# Nanobody mutations against a MobA-like NTP transferase domain-containing protein

The target, a MobA-like NTP transferase domain-containing protein from Ignavibacteriota: MDIKKLHITGIILTAGHSGRMNSFKPLLKLNDGKTFIQNIAGKLIQVCDEVIIVTGFKSNEIEENLNSIKQKEKLRFVFNENYQSGMFTSLQAGLKEANSQWHLYHFVDQPSLPLSFYSDFIKQIDNQFNWIQPINNNRKGHPILFDDFVKNKILEISIDKTLRDVTQDNSIKKKFWECDTDLIFQDLDSPKDYKRTKNNLT

The starting nanobody, numbered sequentially along the chain: QVQLVEYGGGSVQAGGYLRLSCVASGSLEDIYASGWYRQAPGKERELVASIDWRGSTDYADSVKGRFTISRDNAKNTVYLQMNSLKPEDTAVYYCAAVALGVGNKLYWGQGTQVTVSS

Predicted starting complex, target first:
Amino acid sequence: MDIKKLHITGIILTAGHSGRMNSFKPLLKLNDGKTFIQNIAGKLIQVCDEVIIVTGFKSNEIEENLNSIKQKEKLRFVFNENYQSGMFTSLQAGLKEANSQWHLYHFVDQPSLPLSFYSDFIKQIDNQFNWIQPINNNRKGHPILFDDFVKNKILEISIDKTLRDVTQDNSIKKKFWECDTDLIFQDLDSPKDYKRTKNNLT
Amino acid sequence: QVQLVEYGGGSVQAGGYLRLSCVASGSLEDIYASGWYRQAPGKERELVASIDWRGSTDYADSVKGRFTISRDNAKNTVYLQMNSLKPEDTAVYYCAAVALGVGNKLYWGQGTQVTVSS
């Protein structure tokens, strides 16, 4: 018998398209001089047992950008050969390599969540639930925590499906965690949006 | 960096009681579980009792009903109340704490001797 440990794999998807920006989002710099991916990976490394960066487009540039990050030994890169087939294929590629019972699924366009958010979020893990998602004022946000039950359902499904197709399964027990920040809705389209948001972080 | 210091060890006759304290200092915001281990001479270290951030507790079968773990968050202190002590409880008792984010790093105190004479 030992003290029960939480084992968490962070999964950051960077393989998607550039969206509405003329620049590659993961490598956009914030006012602190760090890229979106440096900010997110730097925080997840501190709360997760491992962090998987799923790459596709510009994979070499992402790897090089993260070369100097502290605790780099927790960081693993997974290249998704099928990255052009959609974000779901990248999630599947990352989950195949995950070594934990719980997975923190993170988008690259939310670099502004403070470290304290992740510490509080992980404490919401409860064996009664398979899926834990933050809410604020009845609106569901991101990132998302899910366990191996959900992971296995994601890995069983065709690559042309979506995460929504998985989460409609009524056997998935969901917890919605009321949190005090609207940063769970963040979708940064420019560095200017981060500057405004940074002034509200504590 | 977390430091743990144990207090309250000593010698007691069988049937007696002791209360151990574990005072934590340093960067405590990521601690999500604490516990007490013990190691008797020639034996492996074993978990005696644990408590998590929700207050949920676990006990080794050999101490159930006799030992109680508790926590005072205002004092950053975890307690082990040991009642109905037996000679078999003689060991060095170690406080432990588990932190998020550093591979669930386990921090240890230096240990305190508990001796139960028959």

All structures and binding outcomes here were predicted by computation, and none was measured.

Step 1. L100M + G103S left the nanobody about as likely to bind, by the model, and the starting design remained the baseline. In CDR3, Met100 kept leucine's contact with target Ile122 and also reached Leu6 and Lys123, while Ser103, like glycine, only grazed target Asp49. Binder Tyr32 lost its hydrogen bond to target Leu6 and binder Trp53 its contact there, perhaps cancelling any gain.

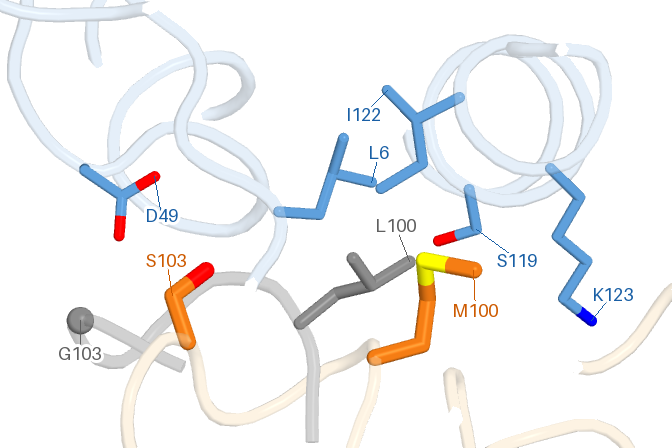
L100M + G103S near target Leu6, Asp49, Ile122 and Lys123, with old side chains gray, new ones orange and target residues blue. The close-ups each come from a single predicted structure, whose polar contacts are dashed; the description keeps to bonds found in a majority of the models.

Step 2. Y32W + G101I made binding more likely in the model and became the baseline. In CDR1, Trp32 lay against target Leu6, giving up tyrosine's backbone hydrogen bond there and its contact with Lys5. In CDR3, Ile101 rested on target Ser119, where glycine had made no substantial contact. Binder Trp53 lost touch with target Leu6, but the larger nonpolar side chains may have compensated by covering more surface.

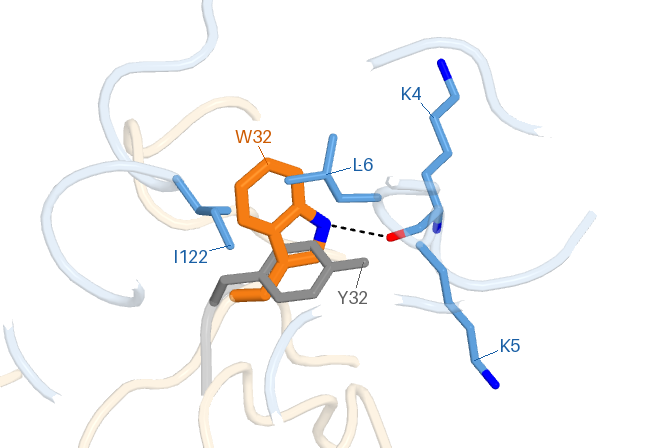
Y32W beside target Lys4, Lys5, Leu6 and Ile122.

Step 3. With W32M + I101T, the model found binding less likely, so the baseline stood. Binder Met32 still met target Leu6, but Thr101 left target Ser119 and merely brushed Gln46. Either the loss of the broad ring or the smaller, more polar threonine could have been responsible.

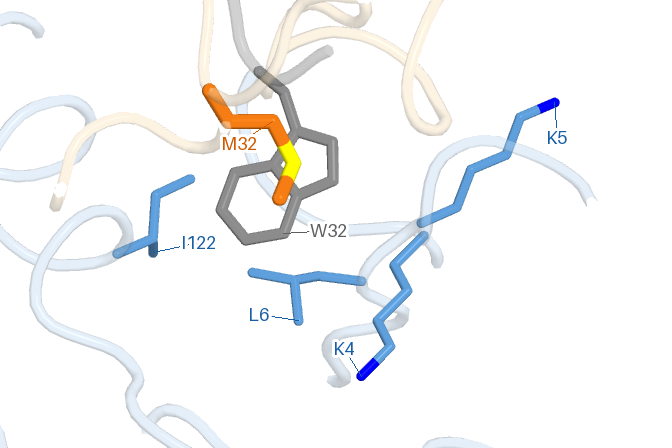
W32M beside target Lys5, Leu6 and Ile122.

Step 4. W53F + V98E was far less likely to bind, by the model, and was dropped. CDR2's Trp53 had leaned on target Lys123 and hydrogen-bonded to its backbone, which a phenylalanine side chain cannot do. CDR3's Val98 had sat against target Ile3 and Lys5, where glutamate risked burying a charge. The variant could not be placed reliably, so these explanations were inferred from the old contacts.

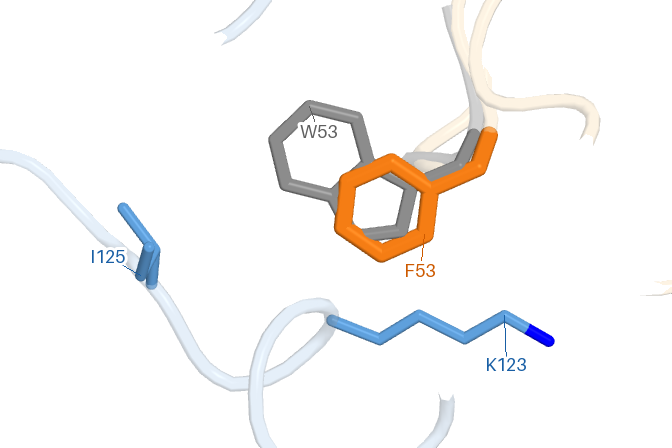
W53F laid onto the earlier design's pose, with target Lys123 and Ile125.

Step 5. A96P + N104S sharply lowered the predicted chance of binding and was discarded. In CDR3, Asn104 had touched target Lys5 and hydrogen-bonded to the Leu6 backbone, while Ala96 had skimmed target Ile3. No dependable pose emerged. Serine may have been too short for that bond, or proline may have distorted the strand entering the loop.

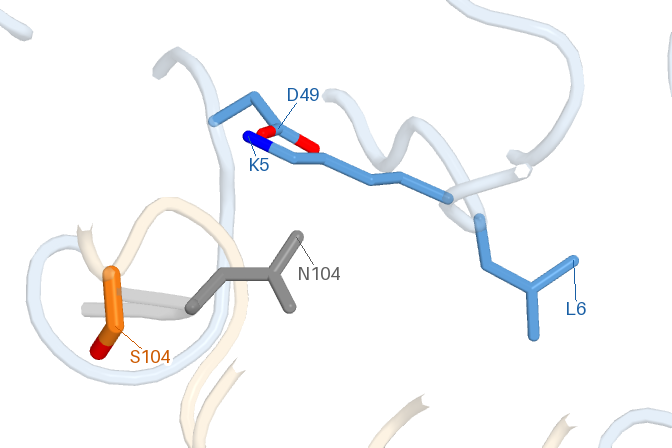
N104S near target Lys5, Leu6 and Asp49.

Step 6. The model rated D58N + L106T less likely to bind, and the baseline stayed. CDR2's Asp58 had rested against target Met1, and CDR3's Leu106 had lain at the edge of target Ile3. The new pose was uncertain. Removing an acid near the target's lysine-rich N-terminus might have mattered, since Asp58 had paired with target Lys4 in the starting design.

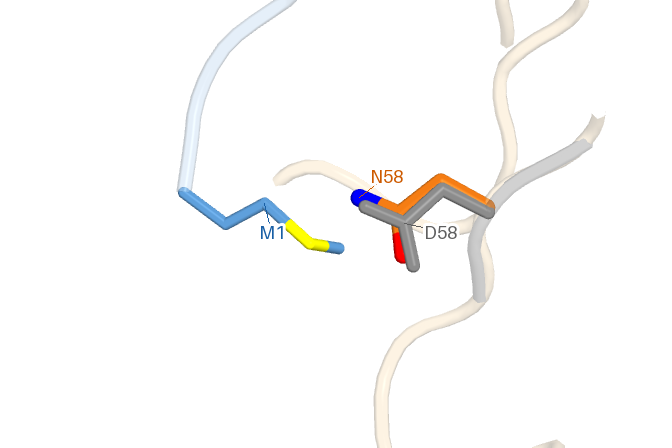
D58N laid onto the earlier design's pose, with target Met1.

Step 7. G35M + D58W was set aside as far less likely to bind, by the model, and its placement was unclear. CDR1's Gly35 had been just within reach of target Ile3, perhaps with no room for methionine. Tryptophan at binder position 58 again removed the acid and added bulk near target Met1.

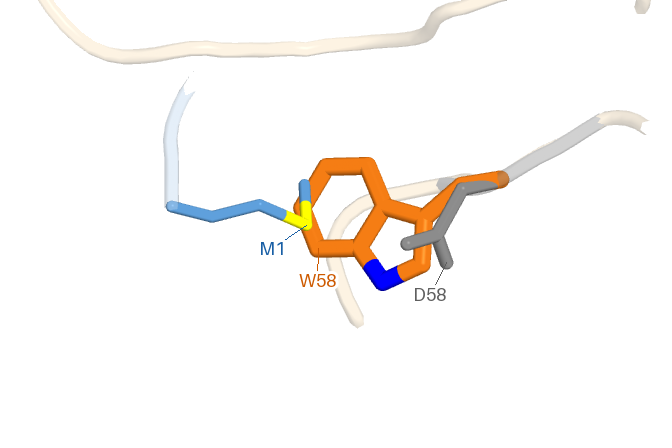
D58W laid onto the earlier design's pose, with target Met1.

Step 8. After A33L + Y59F, binding was much less likely in the model, and neither mutation was kept. CDR1's Ala33 had lightly touched target Ile3 and Lys4, and CDR2's Tyr59 had grazed target Met1. Such faint contacts did not explain the result, and the variant lacked a trustworthy pose.

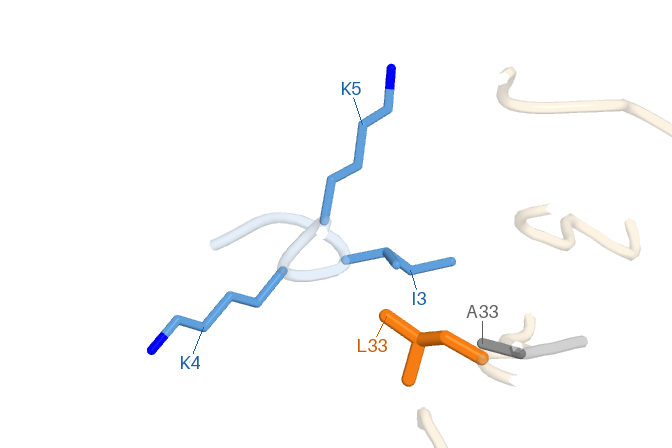
A33L near target Ile3, Lys4 and Lys5.

Step 9. R54K + D58L came out less likely to bind, by the model, leaving the baseline unchanged. In CDR2, Arg54 had formed a salt bridge with target Asp126. Lysine kept the charge but offered fewer hydrogen-bond donors, while leucine removed the acid next to target Met1. With the pose unresolved, neither could be singled out.

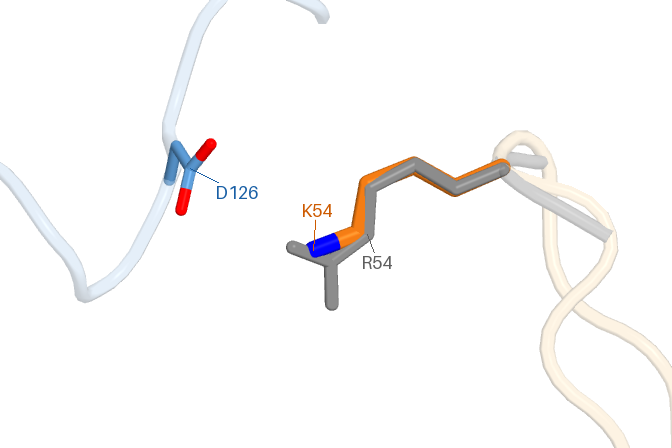
R54K laid onto the earlier design's pose, with target Asp126.

Step 10. The model judged A33W + G103E far less likely to bind, and it was not retained. Binder Ala33 had bordered target Ile3 and Lys4, and binder Gly103 had skirted target Gln46 and Lys74. No clear pose was found. A second bulky replacement at 33 suggested crowding, although glutamate could also have disturbed CDR3.

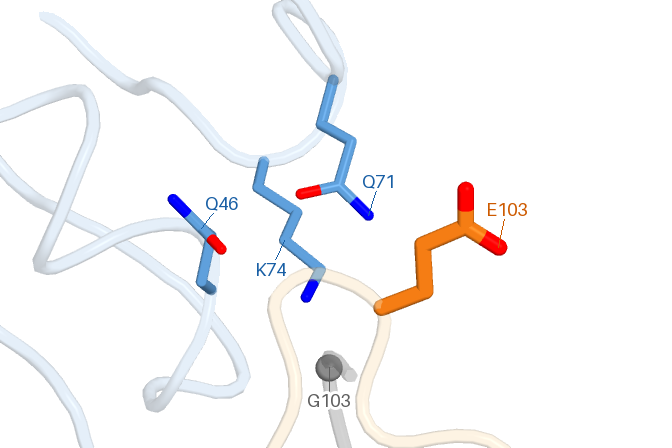
G103E laid onto the earlier design's pose, with target Gln46, Gln71 and Lys74.

Step 11. A33P + I101V reduced the modelled likelihood of binding, so the baseline held. The pose was doubtful. Proline may have strained CDR1 near target Ile3 and Lys4, while valine, shorter than binder Ile101, may have fallen short of target Ser119, as threonine had.

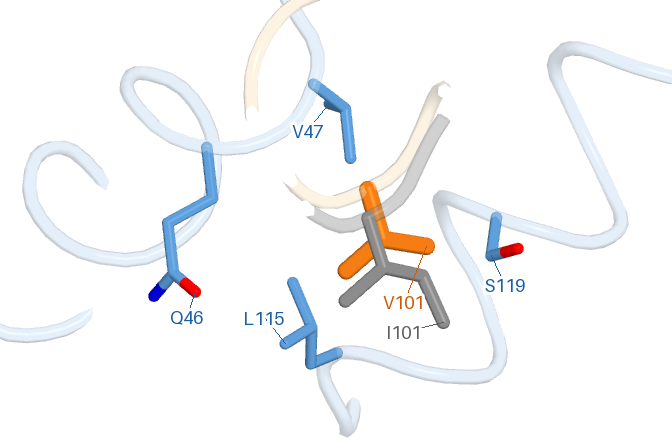
I101V near target Gln46, Val47, Leu115 and Ser119.

Step 12. E29H + R54H was more likely to bind, by the model, and became the baseline. CDR1's Glu29 had lacked a steady partner, whereas His29 hydrogen-bonded through its backbone to target Lys123. Binder His54 traded arginine's salt bridge for hydrogen bonds to the backbone of target Lys123 and Ile125, and nestled against Gln124 and Asp126. Its compact polar ring seemed to suit this helix end, and the gain came even though binder Asp30 lost a salt bridge to target Lys123.

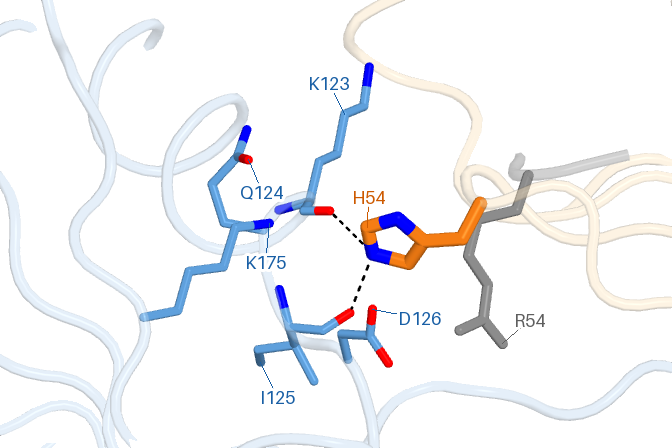
R54H beside target Lys123, Gln124, Ile125 and Asp126.

Step 13. With S34D + H54L + Y59F, predicted binding became far less likely, and the baseline was kept. The variant had no reliable placement. Leucine could not reproduce the side-chain hydrogen bonding available to binder His54, and Asp34 put a charge in CDR1 where serine had brushed the nonpolar target Ile3. Binder Tyr59 had only skimmed target Met1, though its replacement had also featured in step 8.

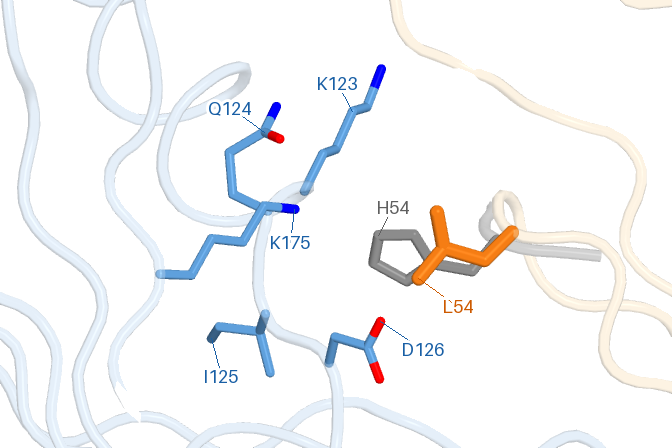
H54L laid onto the earlier design's pose, with target Lys123, Gln124, Ile125 and Asp126.

Step 14. D58E + L100I + V102D raised the modelled chance of binding, and all three were carried forward. Binder Asp58 had by now only grazed target Met1, but the longer Glu58 formed a salt bridge with target Lys4. Binder Ile100 kept target Ile122 and Lys123, exchanging Leu6 for Val47 and Ser119. Binder Asp102, where valine had made only a glancing contact, and its neighbor Gly103 both formed backbone-to-backbone hydrogen bonds with target Gln46. Any of these gains could have contributed.

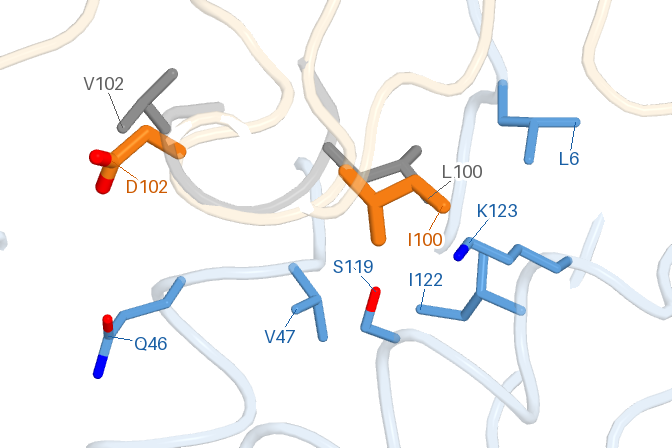
L100I + V102D among target Gln46, Val47, Ser119, Ile122 and Lys123.

Step 15. D30N + L106D was about as likely to bind as the baseline, by the model, and was not adopted. Binder Asp106 replaced leucine's faint contact with target Ile3 by a salt bridge to Lys5, and binder Glu58 settled against target Lys4. In CDR1, however, Asn30 lost aspartate's hydrogen bond to target Ser119. The two effects may have offset each other.

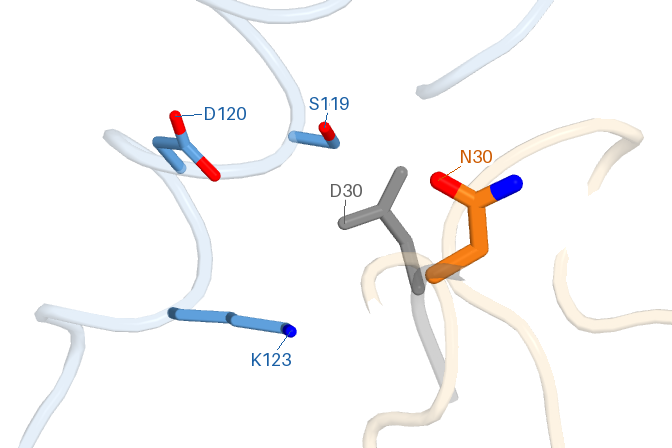
D30N near target Ser119, Asp120 and Lys123.

Step 16. For S50Y + A96F, the model made binding far less likely, and the baseline stayed. CDR2's Ser50 and CDR3's Ala96 had both lain at the fringe of target Ile3. Two aromatic rings plausibly overfilled the space around it, though no firm pose was available to confirm this.

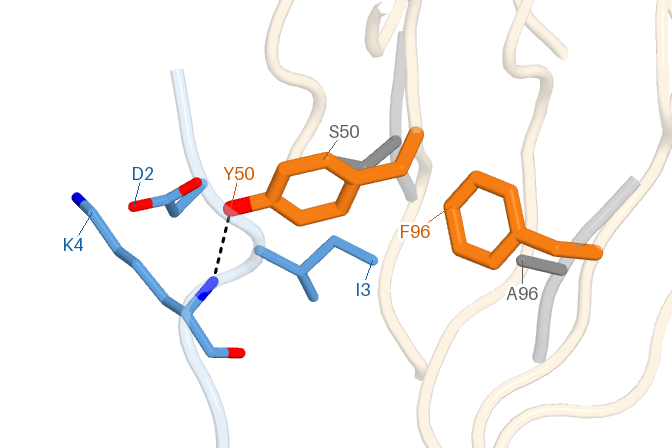
S50Y + A96F near target Asp2, Ile3 and Lys4.

Step 17. A99P + L106D was more likely to bind, by the model, and became the baseline. Binder Asp106 again left target Ile3 for a salt bridge with Lys5, this time with binder Asp30 intact. Pro99, like alanine, had no steady target contact but may have stiffened CDR3. Binder His29 gained a hydrogen bond to target Lys123 and Glu58 lay against Lys4, while binder Ile100 lost target Val47 and Gly103 its bond to Gln46.

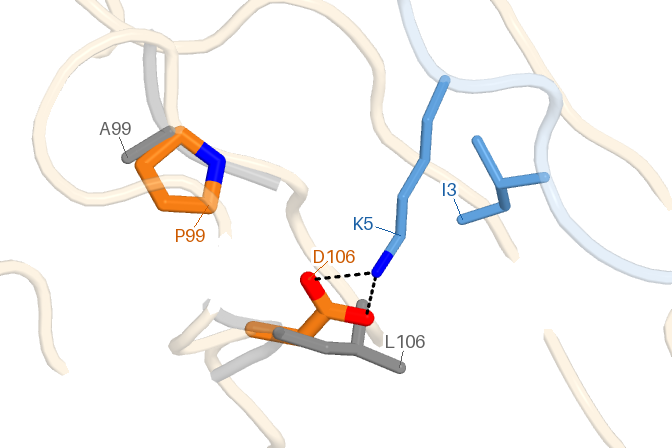
A99P + L106D near target Ile3 and Lys5.

The best design came from step 17 and carried E29H + Y32W + R54H + D58E + A99P + L100I + G101I + V102D + L106D. By the model, it was far more likely to bind than the starting nanobody, and its interface was predicted with confidence.

Final sequence: QVQLVEYGGGSVQAGGYLRLSCVASGSLHDIWASGWYRQAPGKERELVASIDWHGSTEYADSVKGRFTISRDNAKNTVYLQMNSLKPEDTAVYYCAAVPIIDGNKDYWGQGTQVTVSS

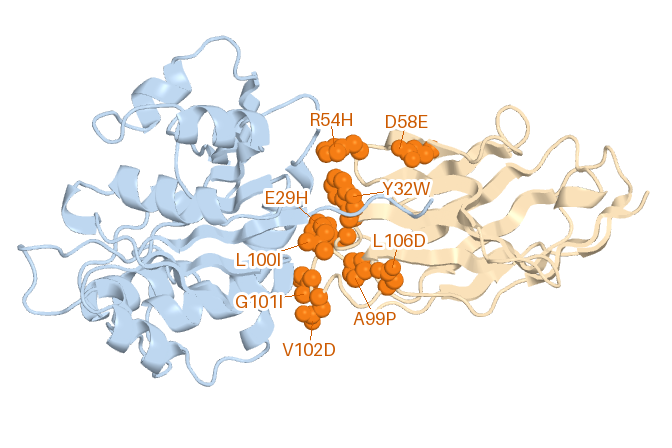
The final complex, with the target pale blue, the binder pale orange and side chains that differ from the start as orange spheres.

At the target's N-terminus, the predictions favored a snug, largely nonpolar seat for Ile3, built from the binder's framework Tyr37 and Leu47 together with Ser50 and Val98. Tyr37 also hydrogen-bonded to target Asp2 and the Ile3 backbone. Acids at binder positions 58 and 106 paired with target Lys4 and Lys5, and the broad ring of binder Trp32 covered target Leu6.

Along the target's stretch from Leu115 to Asp126, they favored isoleucines at binder positions 100 and 101, tryptophan at 53, and hydrogen-bonding side chains at 29, 30 and 54, most of them gathered around target Lys123. The backbone of binder Asp102 added a link to target Gln46.

The predictions disfavored variants with bulk at binder positions 33, 35, 50 or 96, proline at 33 or 96, acids at 34 or 98 beside target Ile3, a neutral residue at 58, or a shorter side chain at 101. Variants replacing Trp53, Tyr59 or Asn104 also fared poorly. Because mutations always came in combination, each of these preferences remained an inference.